# Nanobody design against a DUF3006 family protein from Halobacteriales

Target sequence: MIPDGRYVAVVDRIEDGLAAVIPESDDEALEELLVDPEALPQPARHADAVLDIVVADGELSEATYDAEETERRKETTQSRFDRLSKRPPKDEEDDEES

Starting nanobody, numbered sequentially along the chain: EVQLVESGGGLVQPGGSLRLSCAASGFTLRYYVVAWFRQAPGKEREFVAESFNADDLNYGASVVGRFTMSRDDSKNTVYLQMNSLRAEDTAVYYCAALDKFQADVGPVYWGQGTLVTVSS

Predicted structure:
């Protein structure tokens, strides 16, 4: 059971009338919450949308779409892949053994 | 341990097709952005395609309309269907994965590559 509180979360998928919302803690995915898509803001009703959520009594009670963070994460991935396609980093390898 | 293994490469005639696979072990692929890259001898590594999820795909300009990326979550595997192949598509193809929840700082995992040769 996820503790009460505020979380950054990501919409994993929307299918068969349910949205799977994955809260994050310390950059790790927590157990998904299955919610009615109508509980999500309309612009966030798609995979990989980033939300700020409130959990109360193990349920999603509020959700706010973070469009800026949604775009930032996508741009971050693209930037990292761009570095890999033109010039691999020489002094800090992104595919290192960590 | 995290591992990606590409397969499906080989020799094919121009205009032909191949399907590449990238099988993941040690992690759940649905939580990763997966990309295909390729590198021809003496050239820089080139972006081919990426999949944020099953519905959010991007392709490099040189392959758009000819290559299709897909995934099978039950097999923890992504695929690259390559159609209408040309000599310029000859390269070693690599898959790479990046954890969506650690996009800023997480490691990029690489496969060993699979060779595709397009020759008449």
């Amino acid at each position: 059971m996820i503790p009460d509180g505020r979380y950054v979360a990501v919409v994993d998928r929307i299918e068969d009338g349910l949205a799977a919302v994955i809260p994050e803690s310390d950059d790790e995915a927590l157990e998904e919450l299955l919610v009615d898509p109508e509980a999500l803001p309309q612009p966030a009703r798609h995979a990989d949308a980033v939300l700020d959520i409130v959990v109360a009594d193990g349920e999603l009670s509020e959700a706010t779409y973070d469009a800026e963070e949604t775009e930032r994460r996508k741009e971050t991935t693209q930037s990292r892949f761009d570095r890999l396609s033109k010039r691999p980093p020489k002094d800090e390898e992104d595919d290192e053994e960590s | 341990e995290v591992q990606l293994v590409e397969s499906g490469g080989g020799l094919v005639q121009p205009g032909g097709s191949l399907r590449l696979s990238c099988a993941a072990s040690g992690f759940t692929l649905r939580y990763y952005v997966v990309a295909w890259f390729r590198q021809a001898p003496g050239k820089e590594r080139e972006f081919v395609a990426e999949s944020f999820n099953a519905d959010d795909l991007n392709y490099g300009a040189s392959v758009v309309g000819r290559f299709t990326m897909s995934r099978d979550d039950s097999k923890n595997t992504v695929y690259l269907q390559m159609n209408s192949l040309r000599a310029e598509d000859t390269a070693v193809y690599y898959c790479a994965a990046l954890d969506k929840f650690q996009a800023d700082v997480g490691p990029v995992y690489w496969g060993q590559g699979t060779l595709v040769t397009v020759s008449s």

All structures and outcomes here came from computational prediction, and none was measured in a lab.

## Round 1: Binder position 105

Valine 105 to isoleucine changed a CDR3 residue that only grazed target Arg80. With this replacement, the nanobody was predicted to bind about as strongly. Ile105 stayed just as peripheral, and although binder Asp104 gained a salt bridge to target Arg72, the starting sequence remained the working design.

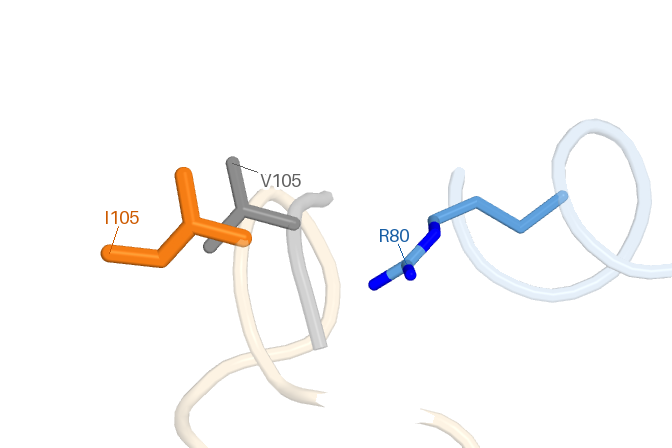
Valine 105 to isoleucine beside target Arg80, with the old side chain gray, the new one orange and target residues blue. Only one of the repeated predictions is pictured each time, with dashes for its possible hydrogen bonds; a bond that most other predictions lack is treated as absent in the text.

## Round 2: Binder positions 52 and 101

Phenylalanine 52 to leucine (CDR2) came with phenylalanine 101 to arginine (CDR3). The first ring had rested against target Lys74 and Thr77, the second against target Val10, Ile22, Glu24 and Ala29. The predicted consequence was weakened binding, and both were dropped. No reliable binding arrangement emerged. Losing two aromatic surfaces may have mattered, but their effects could not be separated.

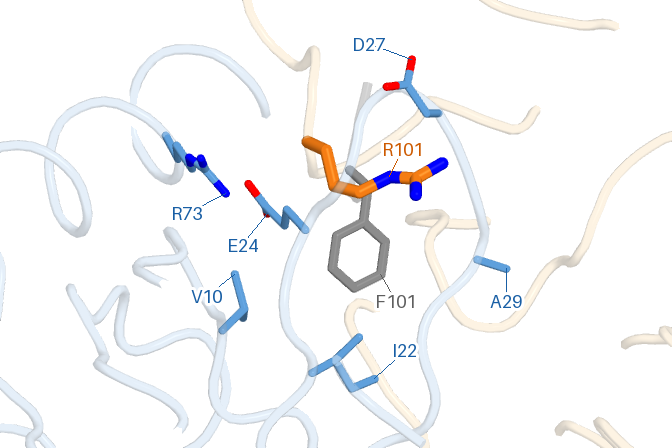
Phenylalanine 101 to arginine, with target Val10, Ile22, Glu24, Asp27, Ala29 and Arg73.

## Round 3: Binder position 31

Tyrosine 31 to arginine replaced a CDR1 ring lying against target Ile22. Versus the working design, the variant was predicted to be the stronger binder, and it was adopted. Arg31 only brushed target Asp12, Ile22 and Ala29, while binder Phe52 gained contact with target Arg73. A positive charge may have suited this acidic neighborhood, though the contacts did not clearly explain the gain.

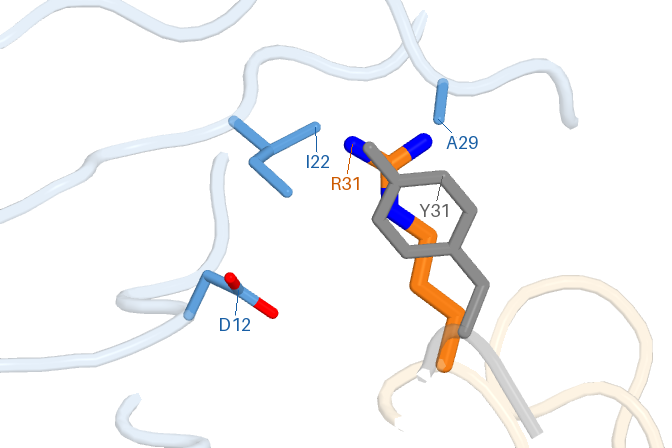
Tyrosine 31 to arginine, with target Asp12, Ile22 and Ala29.

## Round 4: Binder position 35

Alanine 35 to isoleucine enlarged a CDR1 side chain that touched target Phe81. So edited, the nanobody was expected to bind far less strongly, and alanine stayed. The complex could not be modelled reliably. Probably the small methyl group had left room for the target's ring, which a branched side chain would crowd.

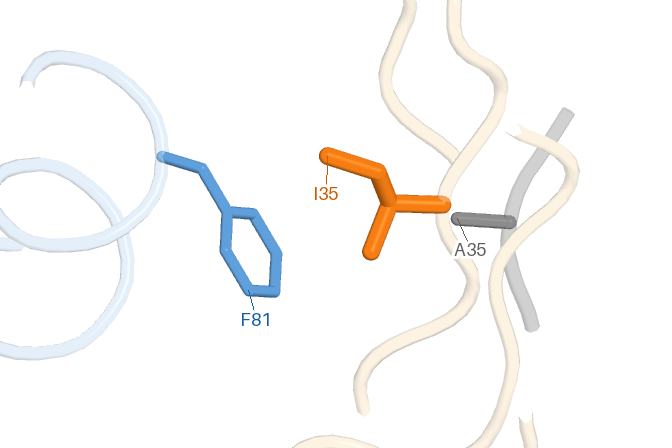
Alanine 35 to isoleucine beside target Phe81.

## Round 5: Binder positions 53 and 105

Asparagine 53 to histidine (CDR2) was paired with valine 105 to aspartate. Asn53 had hydrogen-bonded to target Asp48, while Val105 skimmed target Arg80. The computed consequence was greatly weakened binding, and neither was kept. His53 lay against target Ala47 without that bond, Asp105 remained marginal, and binder Phe52 lost contact with target Asp48 and Arg73. The missing bond was a plausible cause, though neither replacement was tested alone.

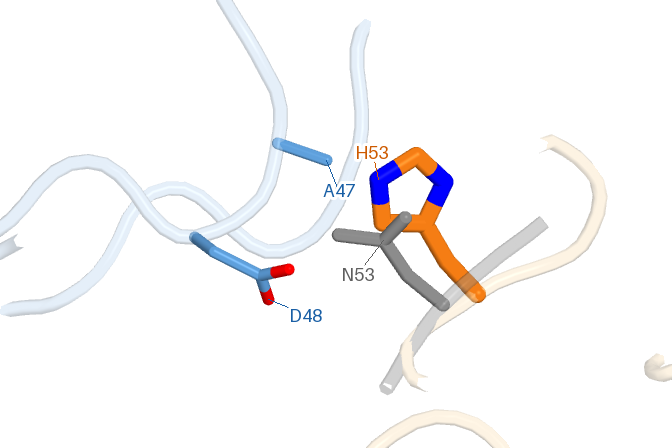
Asparagine 53 to histidine, with target Ala47 and Asp48.

## Round 6: Binder positions 33 and 52

Valine 33 to alanine (CDR1) accompanied phenylalanine 52 to tyrosine. Val33 had touched target Thr77 and Phe81, and Phe52 had touched target Asp48, Arg73, Lys74 and Thr77. This variant was predicted to bind more strongly than the working design, and both replacements were carried forward.

Ala33 retained only Phe81, while Tyr52 kept the ring's partners. Binder Phe101, Ala103 and Asp104 gained contacts with target Val10, Thr76 and Arg72, respectively, the last a salt bridge. The target's helix may have settled more comfortably, but neither replacement could be credited alone.

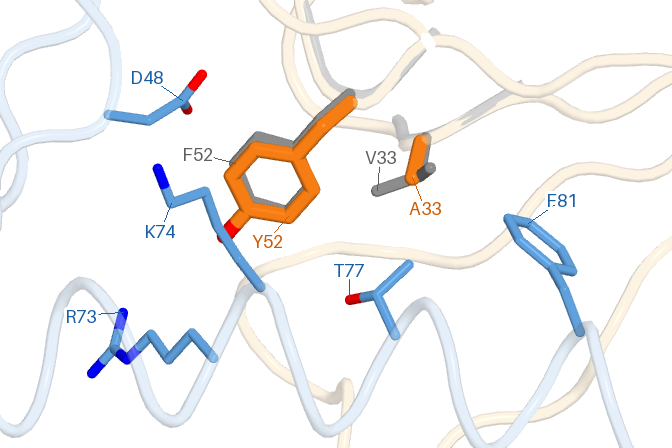
Phenylalanine 52 to tyrosine and valine 33 to alanine, with target Asp48, Arg73, Lys74, Thr77 and Phe81.

## Round 7: Binder position 52

Tyrosine 52 to glutamine put a flexible amide where the ring had met target Asp48, Arg73, Lys74 and Thr77. With it, the nanobody was predicted to bind less strongly, so tyrosine remained. Gln52 reached only Thr77, and binder Phe101 lost target Val10 and Ile22. A new backbone hydrogen bond from binder Asp104 to target Arg80 apparently could not make up for the lost packing.

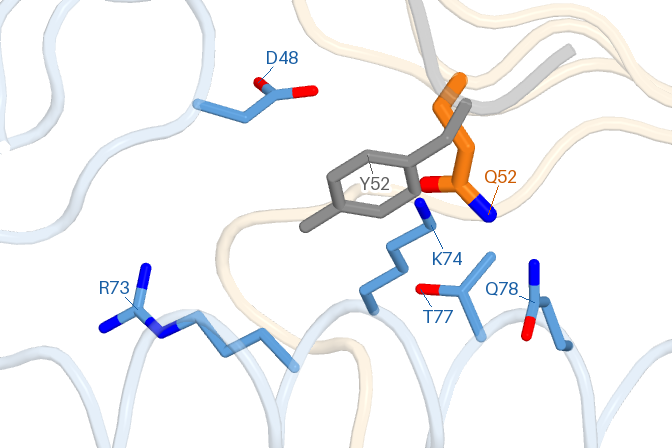
Tyrosine 52 to glutamine, with target Asp48, Arg73, Lys74, Thr77 and Gln78.

## Round 8: Binder position 52

Tyrosine 52 to glutamate placed a negative charge where the ring had touched those same target residues. The modelled consequence was weakened binding, and the working design stood. Glu52 hydrogen-bonded to target Thr77 but sat near the like-charged Asp48 and formed no salt bridge with Arg73 or Lys74. Since neutral glutamine also fell short, lost ring surface probably mattered beyond any repulsion.

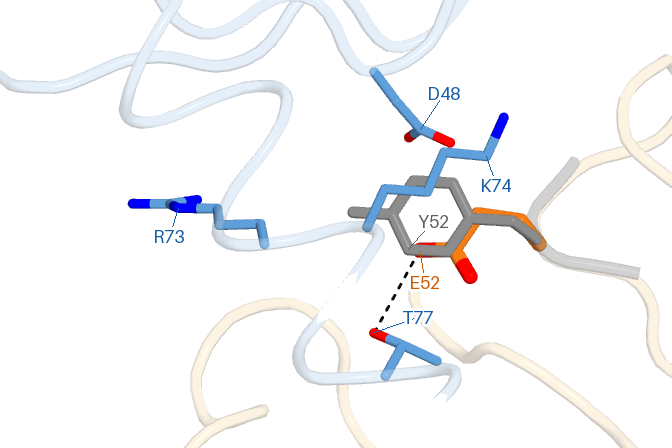
Tyrosine 52 to glutamate, with target Asp48, Arg73, Lys74 and Thr77.

## Round 9: Binder position 103

Alanine 103 to valine enlarged a CDR3 residue that touched target Thr76 and hydrogen-bonded through its backbone to target Arg80. The variant was computed to be the stronger binder and became the working design. Val103 kept both interactions and also reached target Arg73. Its extra methyl groups probably filled spare room along the helix.

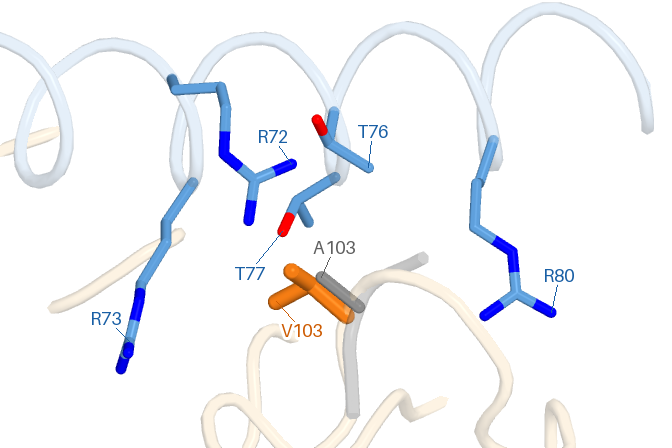
Alanine 103 to valine, with target Arg72, Arg73, Thr76, Thr77 and Arg80.

## Round 10: Binder position 53

Asparagine 53 to tyrosine replaced the amide that hydrogen-bonded to target Asp48. Edited this way, the nanobody was expected to bind far less strongly, and asparagine stayed. Tyr53 leaned on target Ala47 and Asp48 but, like histidine, lacked the bond. This suggested that a compact, well-placed donor mattered more here than ring surface.

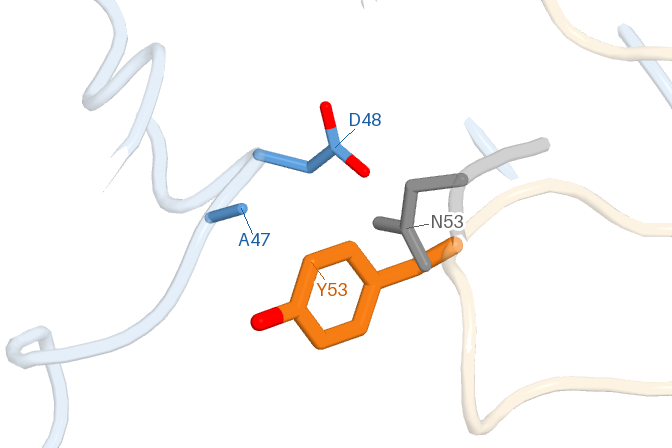
Asparagine 53 to tyrosine, with target Ala47 and Asp48.

## Round 11: Binder position 101

Phenylalanine 101 to isoleucine changed the residue covering target Val10, Ile22, Glu24 and Ala29. The predicted consequence was roughly preserved binding, and phenylalanine was retained. Ile101 gave up Val10 and Ile22, kept Glu24 and Ala29, and added target Asp27. The patch apparently accepted a nonaromatic hydrophobic group in a shifted position.

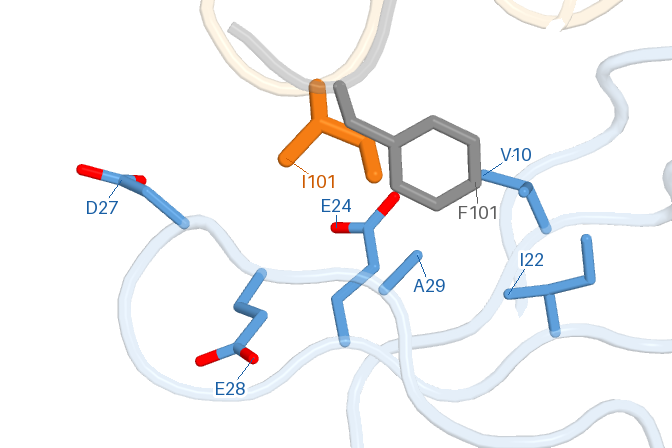
Phenylalanine 101 to isoleucine, with target Val10, Ile22, Glu24, Asp27, Glu28 and Ala29.

## Round 12: Binder position 56

Aspartate 56 to glycine removed a CDR2 side chain salt-bridged to target Lys74. Versus the working design, this was predicted to be the weaker binder, and it was set aside. Gly56 made no lasting contact with the target, so the lost charge pair was the likely cause.

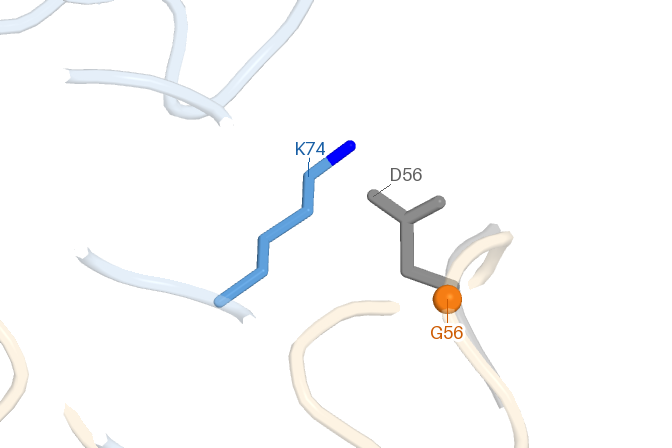
Aspartate 56 to glycine beside target Lys74.

## Round 13: Binder position 106

Glycine 106 to proline altered a CDR3 residue whose backbone hydrogen-bonded to target Arg80. With proline, the nanobody was expected to bind less strongly, so glycine remained. Pro106 still touched Arg80, but the backbone bonds from binder positions 103 and 106 vanished, as did binder Asp104's salt bridge to target Arg72. Proline's rigid ring probably reshaped the loop.

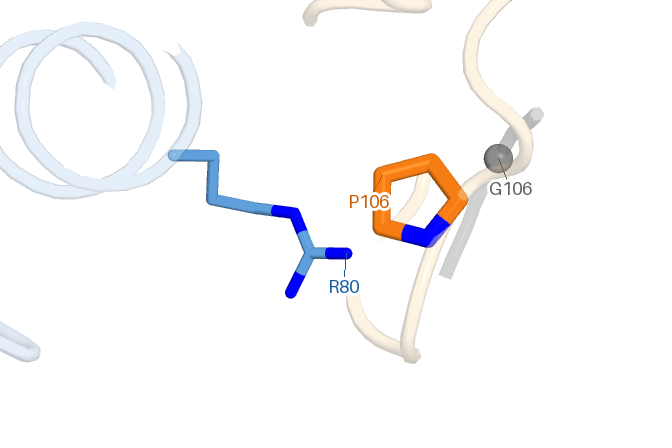
Glycine 106 to proline beside target Arg80.

## Round 14: Binder position 108

Valine 108 to tryptophan enlarged a CDR3 side chain resting on target Leu84. The computed consequence was weakened binding, and valine was kept. Trp108 touched target Arg80 and Phe81 as well as Leu84. The added contacts did not explain the decline, though the bulky ring may have crowded an already filled site.

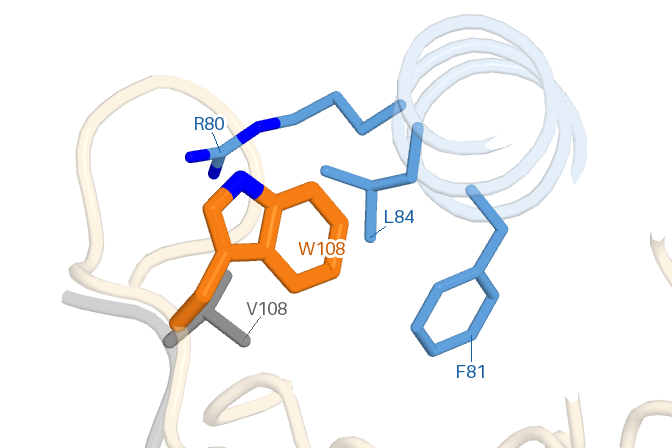
Valine 108 to tryptophan, with target Arg80, Phe81 and Leu84.

## Round 15: Binder position 52

Tyrosine 52 to glycine removed the side chain spanning target Asp48, Arg73, Lys74 and Thr77. The variant was predicted to bind much more weakly than the working design and was discarded. Gly52 merely grazed Asp48. The drop exceeded those with glutamine and glutamate, consistent with a space that needed filling.

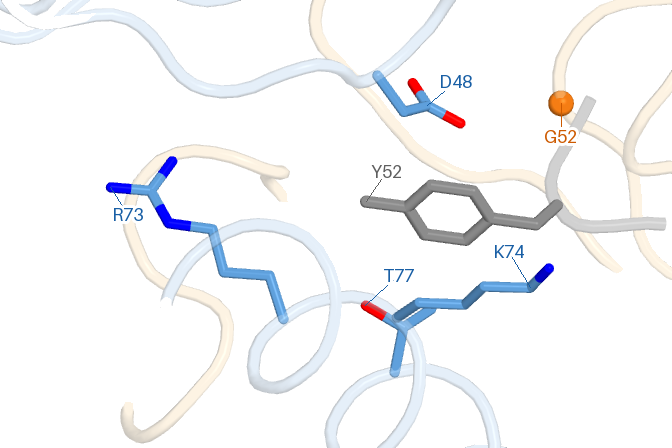
Tyrosine 52 to glycine, with target Asp48, Arg73, Lys74 and Thr77.

## Round 16: Binder positions 34 and 56

Valine 34 to alanine (CDR1) came with aspartate 56 to leucine. Val34 had lightly touched target Phe81, and Asp56 had paired with target Lys74. With both, the nanobody was expected to bind far less strongly, and neither was adopted. No dependable arrangement was found. Leucine, like glycine, could not form the salt bridge, but shrinking Val34 might also have disturbed the nanobody's core.

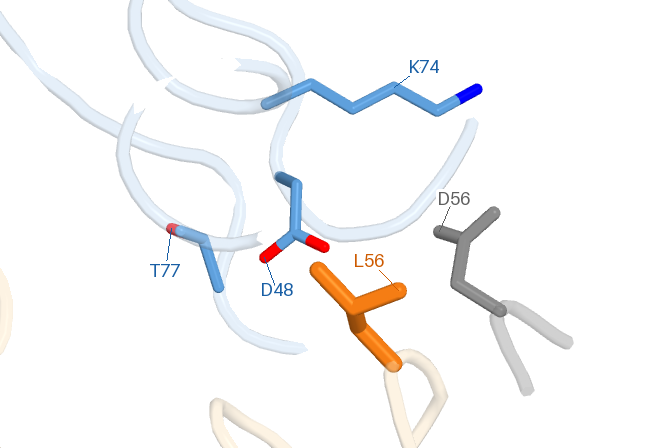
Aspartate 56 to leucine, with target Asp48, Lys74 and Thr77.

## What the predictions favored

The best design came from round 9 and carried Arg31, Ala33, Tyr52 and Val103. Its interface was modelled with confidence, and it was predicted to bind far more strongly than the starting nanobody.

Final sequence: EVQLVESGGGLVQPGGSLRLSCAASGFTLRRYAVAWFRQAPGKEREFVAESYNADDLNYGASVVGRFTMSRDDSKNTVYLQMNSLRAEDTAVYYCAALDKFQVDVGPVYWGQGTLVTVSS

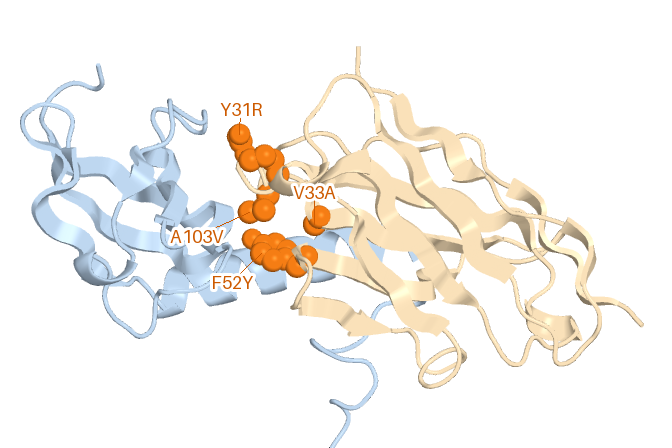
The final complex, with the target pale blue, the binder pale orange and side chains that differ from the start as orange spheres.

The predictions favored a snug, mostly nonpolar cradle for target Phe81 and Leu84, built from small binder residues at 33 and 35 together with Phe37, Leu98, Val108 and Trp110. Along the same target helix, they favored an aromatic ring at binder position 52, valine at 103 and a glycine at 106 able to bond through its backbone to target Arg80. Binder position 101 accepted either phenylalanine or isoleucine near target Glu24 and Ala29, and arginine was preferred to tyrosine at 31.

The favored polar contacts were binder Asn53's hydrogen bond to target Asp48 and binder Asp56's salt bridge to target Lys74. Binder Arg30, Lys100 and Asp104 also paired with target Asp12, Asp48 and Arg72, respectively, though they were never varied. The predictions argued against added bulk at binder positions 35 and 108, rings at 53, proline at 106, and giving up the ring at 52 or the charge at 56.